Reading a minibinder interface, mutation by mutation

A threonine on a helix of the target, a bacterial DUF1330 domain-containing protein, sits where the first two helices of a 90-residue minibinder come together against its surface. All structures and binding effects described here are computed, and none is measured.

Target sequence: MPAYFIVEVHVTNPEPYAAYRDLATASVARHGGRFLARGGAVTALEGDWQPERFVIIEFPSVDAAKAFYTSADYQEALQVRLANSVGKAFIVEGYSPPM

Starting binder: ETVSQDELFEAFLEFWEVLQEMPPDVSRQLAGEFLKERRYYASKGESERRIAEEAKRRIERLLEEGDDELKKRFLRAYDRLLEVLEKRAQ

Folding the sequences together gives this model.
């Protein structure tokens, strides 16, 4: 059952934040993740919110997403993200509908 | 004896939650020192061990002032996370 690591942030310091993106790219690949959305345009529909940057990363399982988050290499990237943005992150379990 | 991935994950969540409640300059210093310790638990190298020991001392010095409840919450979360990382490295 796949899982999704989702980040919604407002970037406060764009130049240092770019270093996070490079570190995160490498870490996601090392831990078997795949970017599904990465800062693409957001069409807001309801709820009166305007996400600036929205990222969705697919992992093969919730455990893989958790292992990624706690890994030494992602923790290095995370420090850069936390220092240069404000926002939210979470893991949601995937859904596999019947055919 | 090993520690489950869920136990490690919960320890990290608690640590980051408290860290983000700290003033930004203190949070950056604490996070920077903790990252040195995190590298040691990933590599187990001798040079990383020495760097991590010094980082731990610097963290403890940053937390010596006052009986701030936030600093106490940080110390508890930090000590728990180090304990879990140590057990996992065995």
């Amino acid at each position: 059952m796949p899982a999704y690591f989702i980040v919604e942030v407002h970037v406060t310091n764009p130049e240092p934040y770019a270093a996070y993106r490079d570190l995160a790219t490498a870490s996601v690949a090392r831990h078997g993740g795949r970017f599904l959305a990465r800062g693409g345009a957001v069409t807001a529909l309801e709820g009166d919110w305007q996400p600036e940057r929205f990222v969705i990363i697919e992992f093969p399982s919730v455990d893989a997403a958790k292992a990624f988050y706690t890994s030494a290499d992602y923790q290095e990237a995370l420090q850069v993200r936390l220092a240069n943005s404000v926002g939210k992150a979470f893991i949601v379990e995937g859904y596999s509908p019947p055919m | 004896e090993t520690v489950s991935q869920d136990e490690l994950f919960e320890a990290f969540l608690e640590f980051w939650e408290v860290l983000q409640e700290m003033p930004p300059d203190v949070s950056r210093q604490l996070a920077g020192e903790f990252l040195k310790e995190r590298r040691y638990y990933a590599s187990k190298g001798e040079s990383e061990r020495r760097i991590a020991e010094e980082a731990k001392r610097r963290i403890e010095r940053l937390l010596e002032e006052g009986d701030d409840e936030l600093k106490k919450r940080f110390l508890r979360a930090y000590d728990r996370l180090l304990e879990v990382l140590e057990k996992r490295a065995q």

That threonine is Thr70. The binder's first helix lies across it, reaching from target Asp63 to Leu82, while the second runs from Thr70 toward Glu76. Each candidate is made from the parent, the best design so far, and judged against it.

The first candidate is Phe9Tyr, which in silico looks like a large downgrade. Phe9, on the binder's first helix, rests against target Lys66, Tyr69 and Thr70, whereas the tyrosine variant has no reliable bound position. The added hydroxyl may lack room or a hydrogen-bond partner.

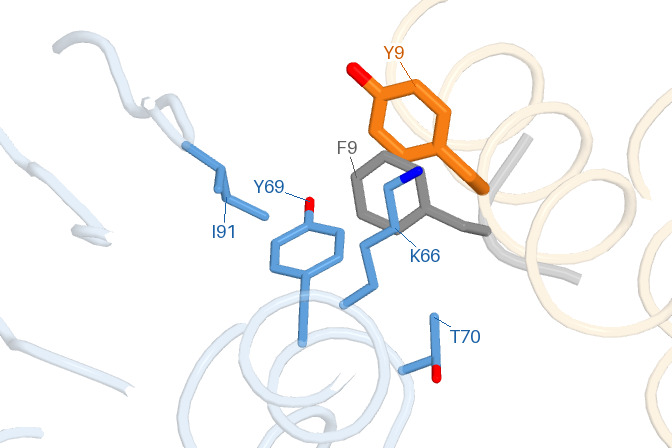
Phe9Tyr laid onto the parent's pose, with the old side chain gray, the new one orange, and target Lys66, Tyr69, Thr70 and Ile91 blue. Here and below, any dashes link polar atoms that lie close in one sampled model; only those that persist from model to model count as bonds in the text.

Under Phe9Val, the interface is predicted to become much weaker, and again the binder cannot be placed with confidence. Valine is nonpolar but short and branched, so the reach and flat face of the ring probably matter too.

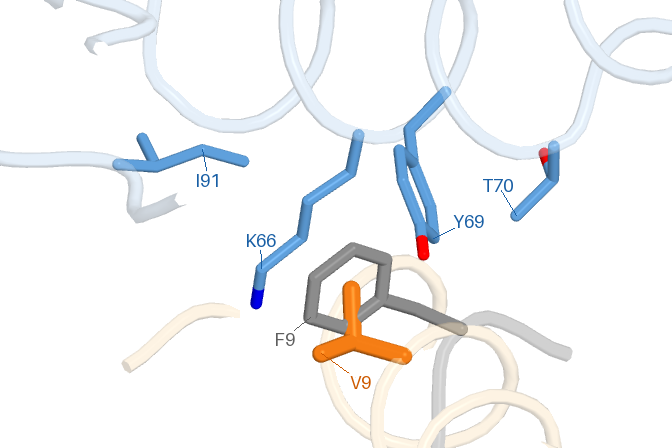
Phe9Val laid onto the parent's pose, beside target Lys66, Tyr69, Thr70 and Ile91.

The Ala31Leu variant shows poorer predicted binding. Ala31, on the binder's second helix, only grazes target Gln79, and with leucine no clear docking emerges. The gap may be too narrow for a larger side chain.

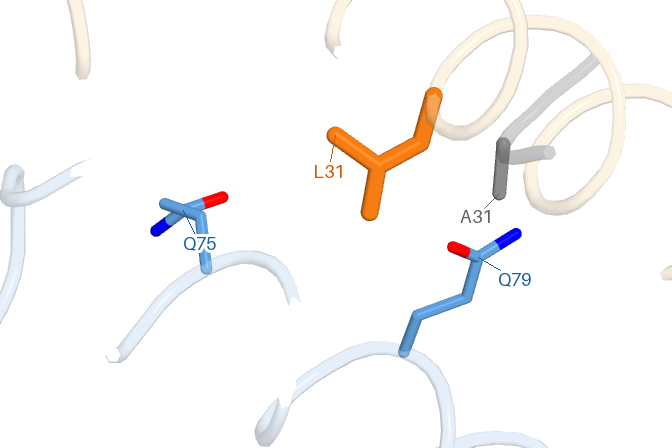
Ala31Leu near target Gln75 and Gln79.

A quick computational pass on Ala31Gly suggests little effect on binding, so the parent stays. Glycine still brushes target Gln79, although binder Arg38 loses touch with target Ser71. Position 31 apparently needs to be small more than it needs a methyl group.

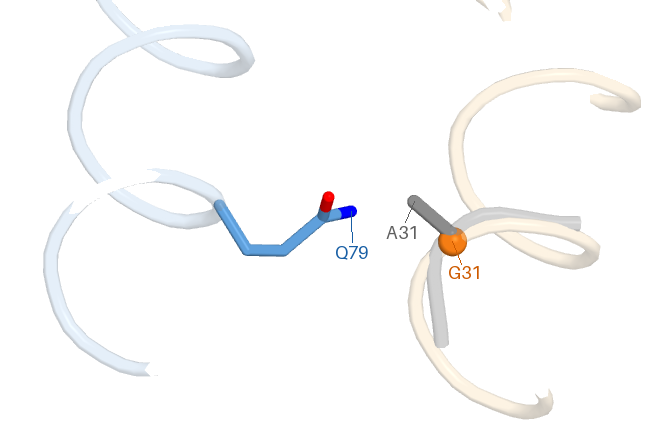
Ala31Gly beside target Gln79.

With Phe34Gly, the modelled complex seems more loosely bound. Binder Phe34 has no lasting contact with the target, so contacts do not explain why the pose becomes uncertain. Replacing a large ring with flexible glycine may destabilize the second helix.

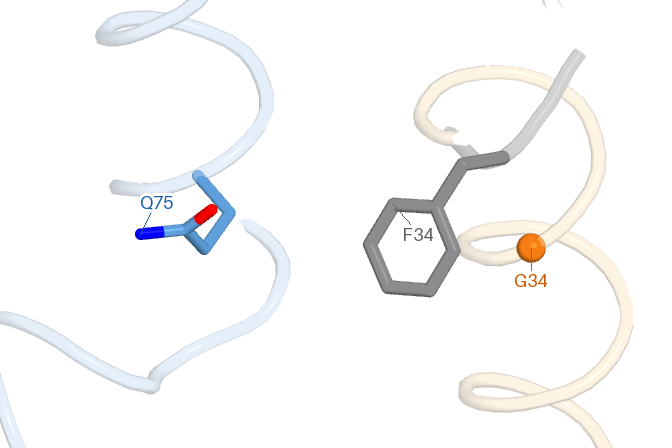
Phe34Gly with target Gln75.

Checked in silico, Arg38Ser looks like a downgrade. From the binder's second helix, Arg38 hydrogen-bonds to the backbone of target Thr70 and lies along Ser71 and Ala72. Serine is probably too short to bridge that distance, and the variant finds no dependable pose.

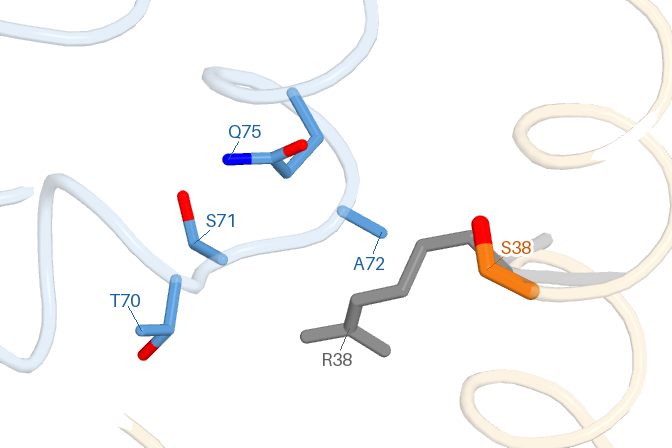
Arg38Ser facing target Thr70, Ser71, Ala72 and Gln75.

Under Leu8Ser, the interface is expected to weaken. Binder Leu8 leans on target Thr70, and with serine the docking is unclear. Threonine has a methyl group as well as a hydroxyl, and leucine plausibly covers that nonpolar surface better.

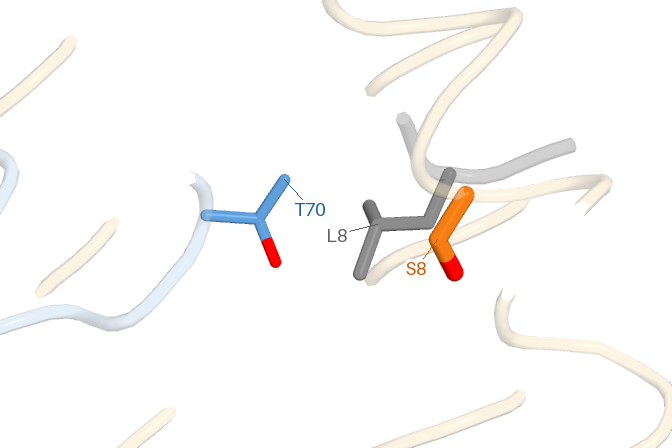
Leu8Ser beside target Thr70.

The Trp16Asn variant shows better predicted binding and becomes the parent. On the binder's first helix, tryptophan hydrogen-bonds to target Gln75 and spreads over Gln75, Gln79 and Leu82. Asparagine trades these contacts for a hydrogen bond to target Tyr69, while binder Gln5 stops packing against target Lys66. A compact amide may suit this partly polar patch and let the helix settle better.

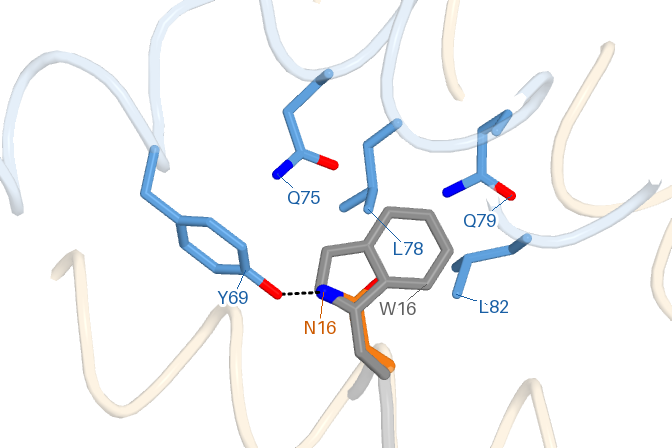
Trp16Asn among target Tyr69, Gln75, Leu78, Gln79 and Leu82.

Another pass on Phe9Tyr, now in the Asn16 parent, predicts serious harm to binding. Here Phe9 touches target Ile91 as well as Lys66, Tyr69 and Thr70, and tyrosine again leaves the pose unresolved. A hydroxyl would plausibly be unwelcome beside nonpolar isoleucine.

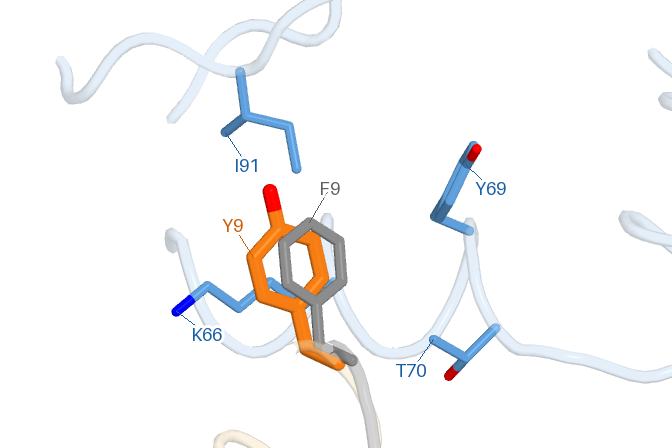
Phe9Tyr against target Lys66, Tyr69, Thr70 and Ile91.

With Phe12Trp, the computed complex seems looser. Binder Phe12, about a helical turn beyond Phe9, sits against target Thr70 and Gln75. Tryptophan yields no trustworthy placement, perhaps because its double ring is too wide.

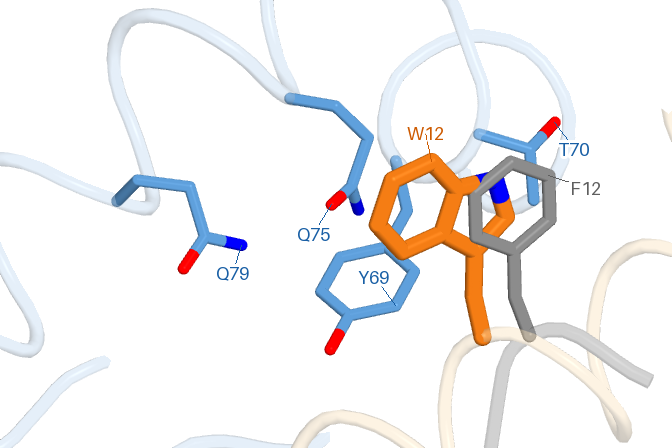
Phe12Trp near target Tyr69, Thr70, Gln75 and Gln79.

In silico, Leu8Phe + Leu19Val + Leu35Ala looks like a step down. Phe8 keeps leucine's contact with target Thr70, but Val19 loses a faint touch on Gln79, and Ala35, on the second helix, gives up Gln75, Glu76 and Gln79. Binder Phe9 also slips off target Tyr69 and Ile91. Lost packing is a likely cause, though no single mutation can be blamed.

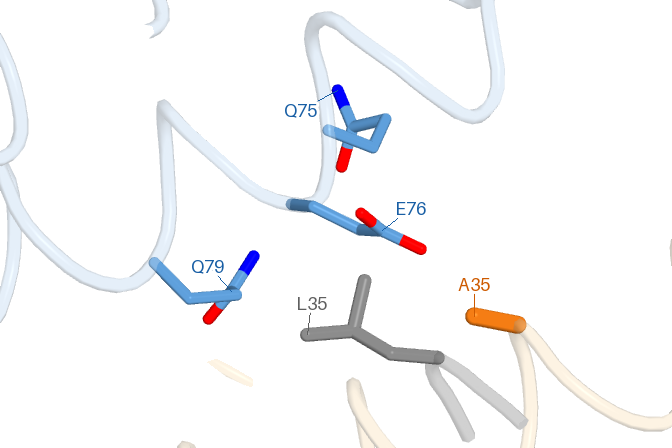
Leu35Ala opposite target Gln75, Glu76 and Gln79.

Under Gln5Leu, the interface is predicted to strengthen, and the mutation is carried forward. Near the start of the binder's first helix, the parent's Gln5 touches target Asp63 and Ala67. Leucine keeps both and adds Lys66. Lysine is charged only at its tip, so its hydrocarbon stem may make a good partner for leucine.

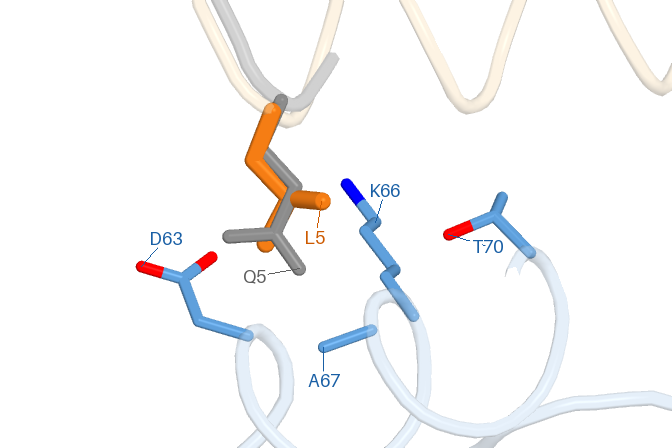
Gln5Leu beside target Asp63, Lys66, Ala67 and Thr70.

The Leu5Phe + Asn16His + Leu35Phe variant shows far poorer predicted binding. In the parent, Leu5 meets target Asp63, Lys66 and Ala67, Asn16 hydrogen-bonds to Tyr69, and Leu35 covers Gln75, Glu76 and Gln79. The variant has no credible docking. Each mutation introduces a rigid ring, so crowding is plausible, but their effects cannot be separated.

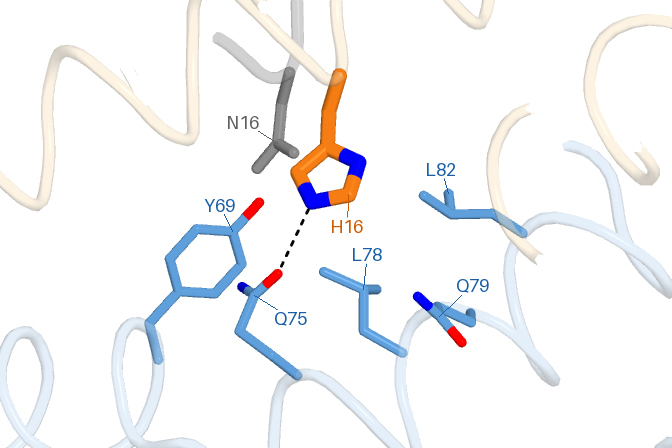
Asn16His among target Tyr69, Gln75, Leu78, Gln79 and Leu82.

A quick calculation on Leu35His suggests that it hurts binding. Histidine retains leucine's contacts with target Gln75 and Glu76 but loses Gln79. Although these neighbours are polar, a flat, polar ring may fit their carbon stems less well.

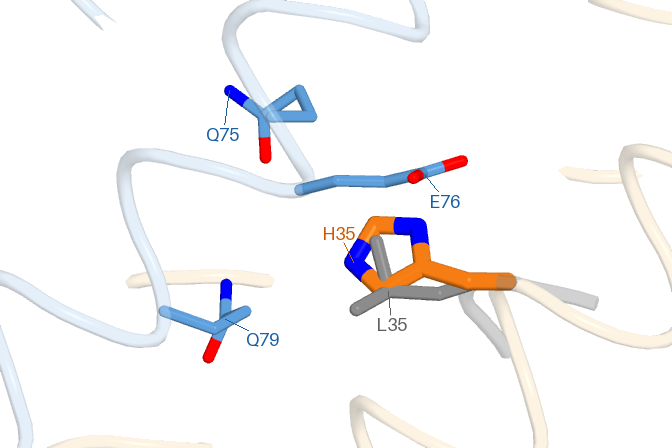
Leu35His facing target Gln75, Glu76 and Gln79.

With Phe12Tyr, the modelled complex seems more tightly bound, and this candidate becomes the parent. The ring still rests on target Thr70 and Gln75, and binder Asn16 gains a hydrogen bond to Gln75. The new hydroxyl shows no bond of its own to the target, so it may act indirectly, adjusting the local fit without tryptophan's width.

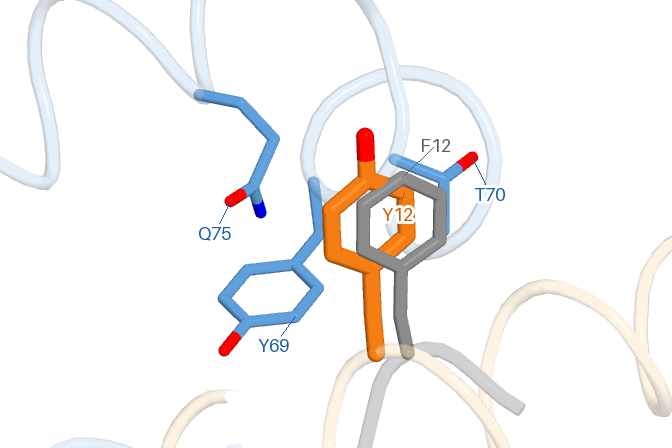
Phe12Tyr against target Tyr69, Thr70 and Gln75.

Checked in silico, Leu13Val + Arg28Phe + Glu86Arg looks like an upgrade, and all three mutations are kept. Val13 touches target Tyr69 just as leucine does. On the second helix, where Arg28 has no stable contact, Phe28 settles onto target Gln79, Val80 and Ala83. Position 86, on the binder's fourth helix, engages the target in neither form. Meanwhile binder Leu35 loses target Gln79, and binder Arg39 loses its salt bridge to target Glu76. The new nonpolar packing could outweigh those losses, but no candidate tests it alone.

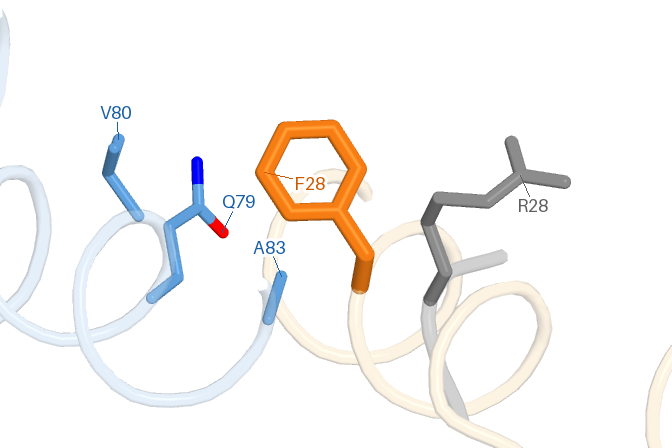
Arg28Phe beside target Gln79, Val80 and Ala83.

Under Glu37Val, the predicted interface is neither clearly stronger nor weaker, and the parent stays. Neither side chain at this second-helix position holds a contact with the target, which fits the result.

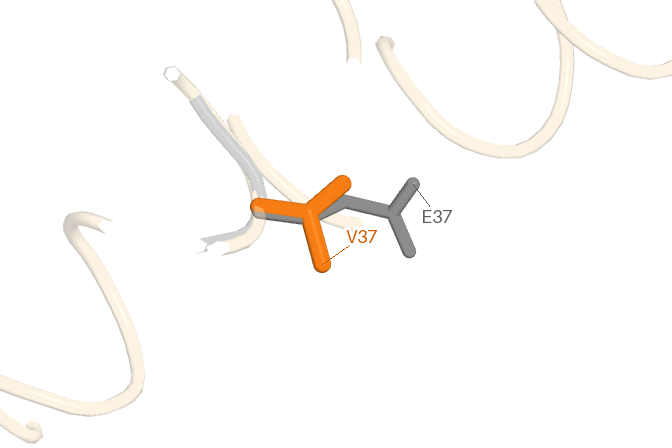
Glu37Val, with no target residue close enough to draw.

The Leu35Ile variant shows poorer computed binding. Leucine touches target Gln75 and Glu76, while isoleucine keeps only Glu76. Binder Phe28 also loses target Val80, although the salt bridge from binder Arg39 to Glu76 returns. Isoleucine branches nearer the backbone, so shape probably matters here as well as hydrophobicity.

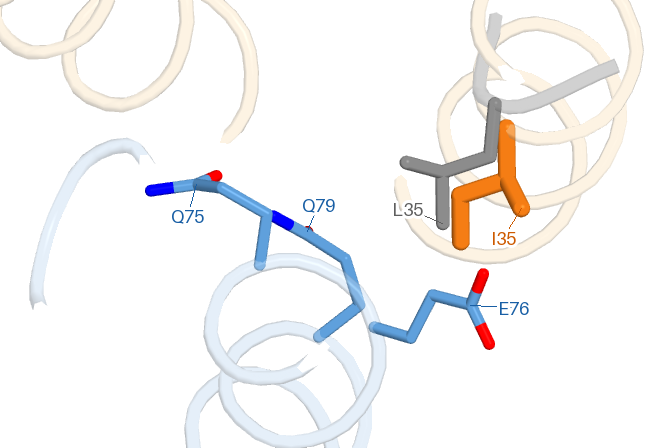
Leu35Ile near target Gln75, Glu76 and Gln79.

The best design overall carries Gln5Leu + Phe12Tyr + Leu13Val + Trp16Asn + Arg28Phe + Glu86Arg. It is predicted to bind far better than the starting binder, and its interface is modelled with confidence.

Final binder: ETVSLDELFEAYVEFNEVLQEMPPDVSFQLAGEFLKERRYYASKGESERRIAEEAKRRIERLLEEGDDELKKRFLRAYDRLLEVLRKRAQ

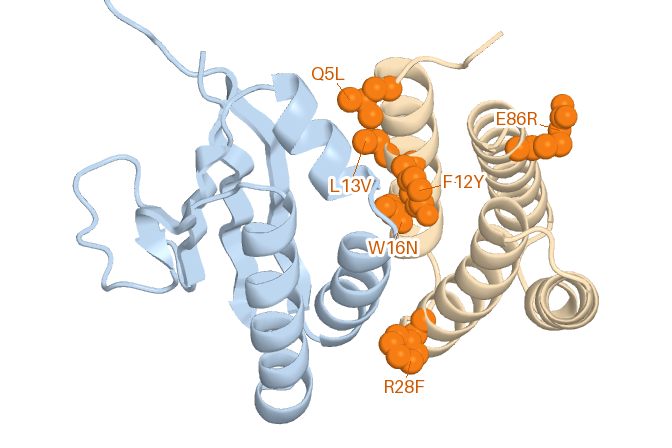
The final complex, with the target pale blue, the binder pale orange and side chains that differ from the start as orange spheres.

For this target, the predictions favor a first helix that fits closely around target Lys66, Tyr69 and Thr70. On the binder, that means leucines at 5 and 8 and, above all, phenylalanine at 9, where both tyrosine and valine fare far worse. Position 12 prefers tyrosine to phenylalanine or tryptophan, so the same added hydroxyl has opposite effects a turn apart. Position 16 prefers a small amide that can hydrogen-bond to target Tyr69 and Gln75.

On the binder's second helix, the predictions favor a small residue at 31, leucine at 35 against target Gln75 and Glu76, and arginine at 38 to reach the Thr70 backbone. Phenylalanine at 28 covers target Val80 and Ala83, though its support comes only from a combined change. They disfavor extra bulk at 31, serine at 8 or 38, histidine or isoleucine at 35, and glycine at 34, even though that position makes no steady contact with the target.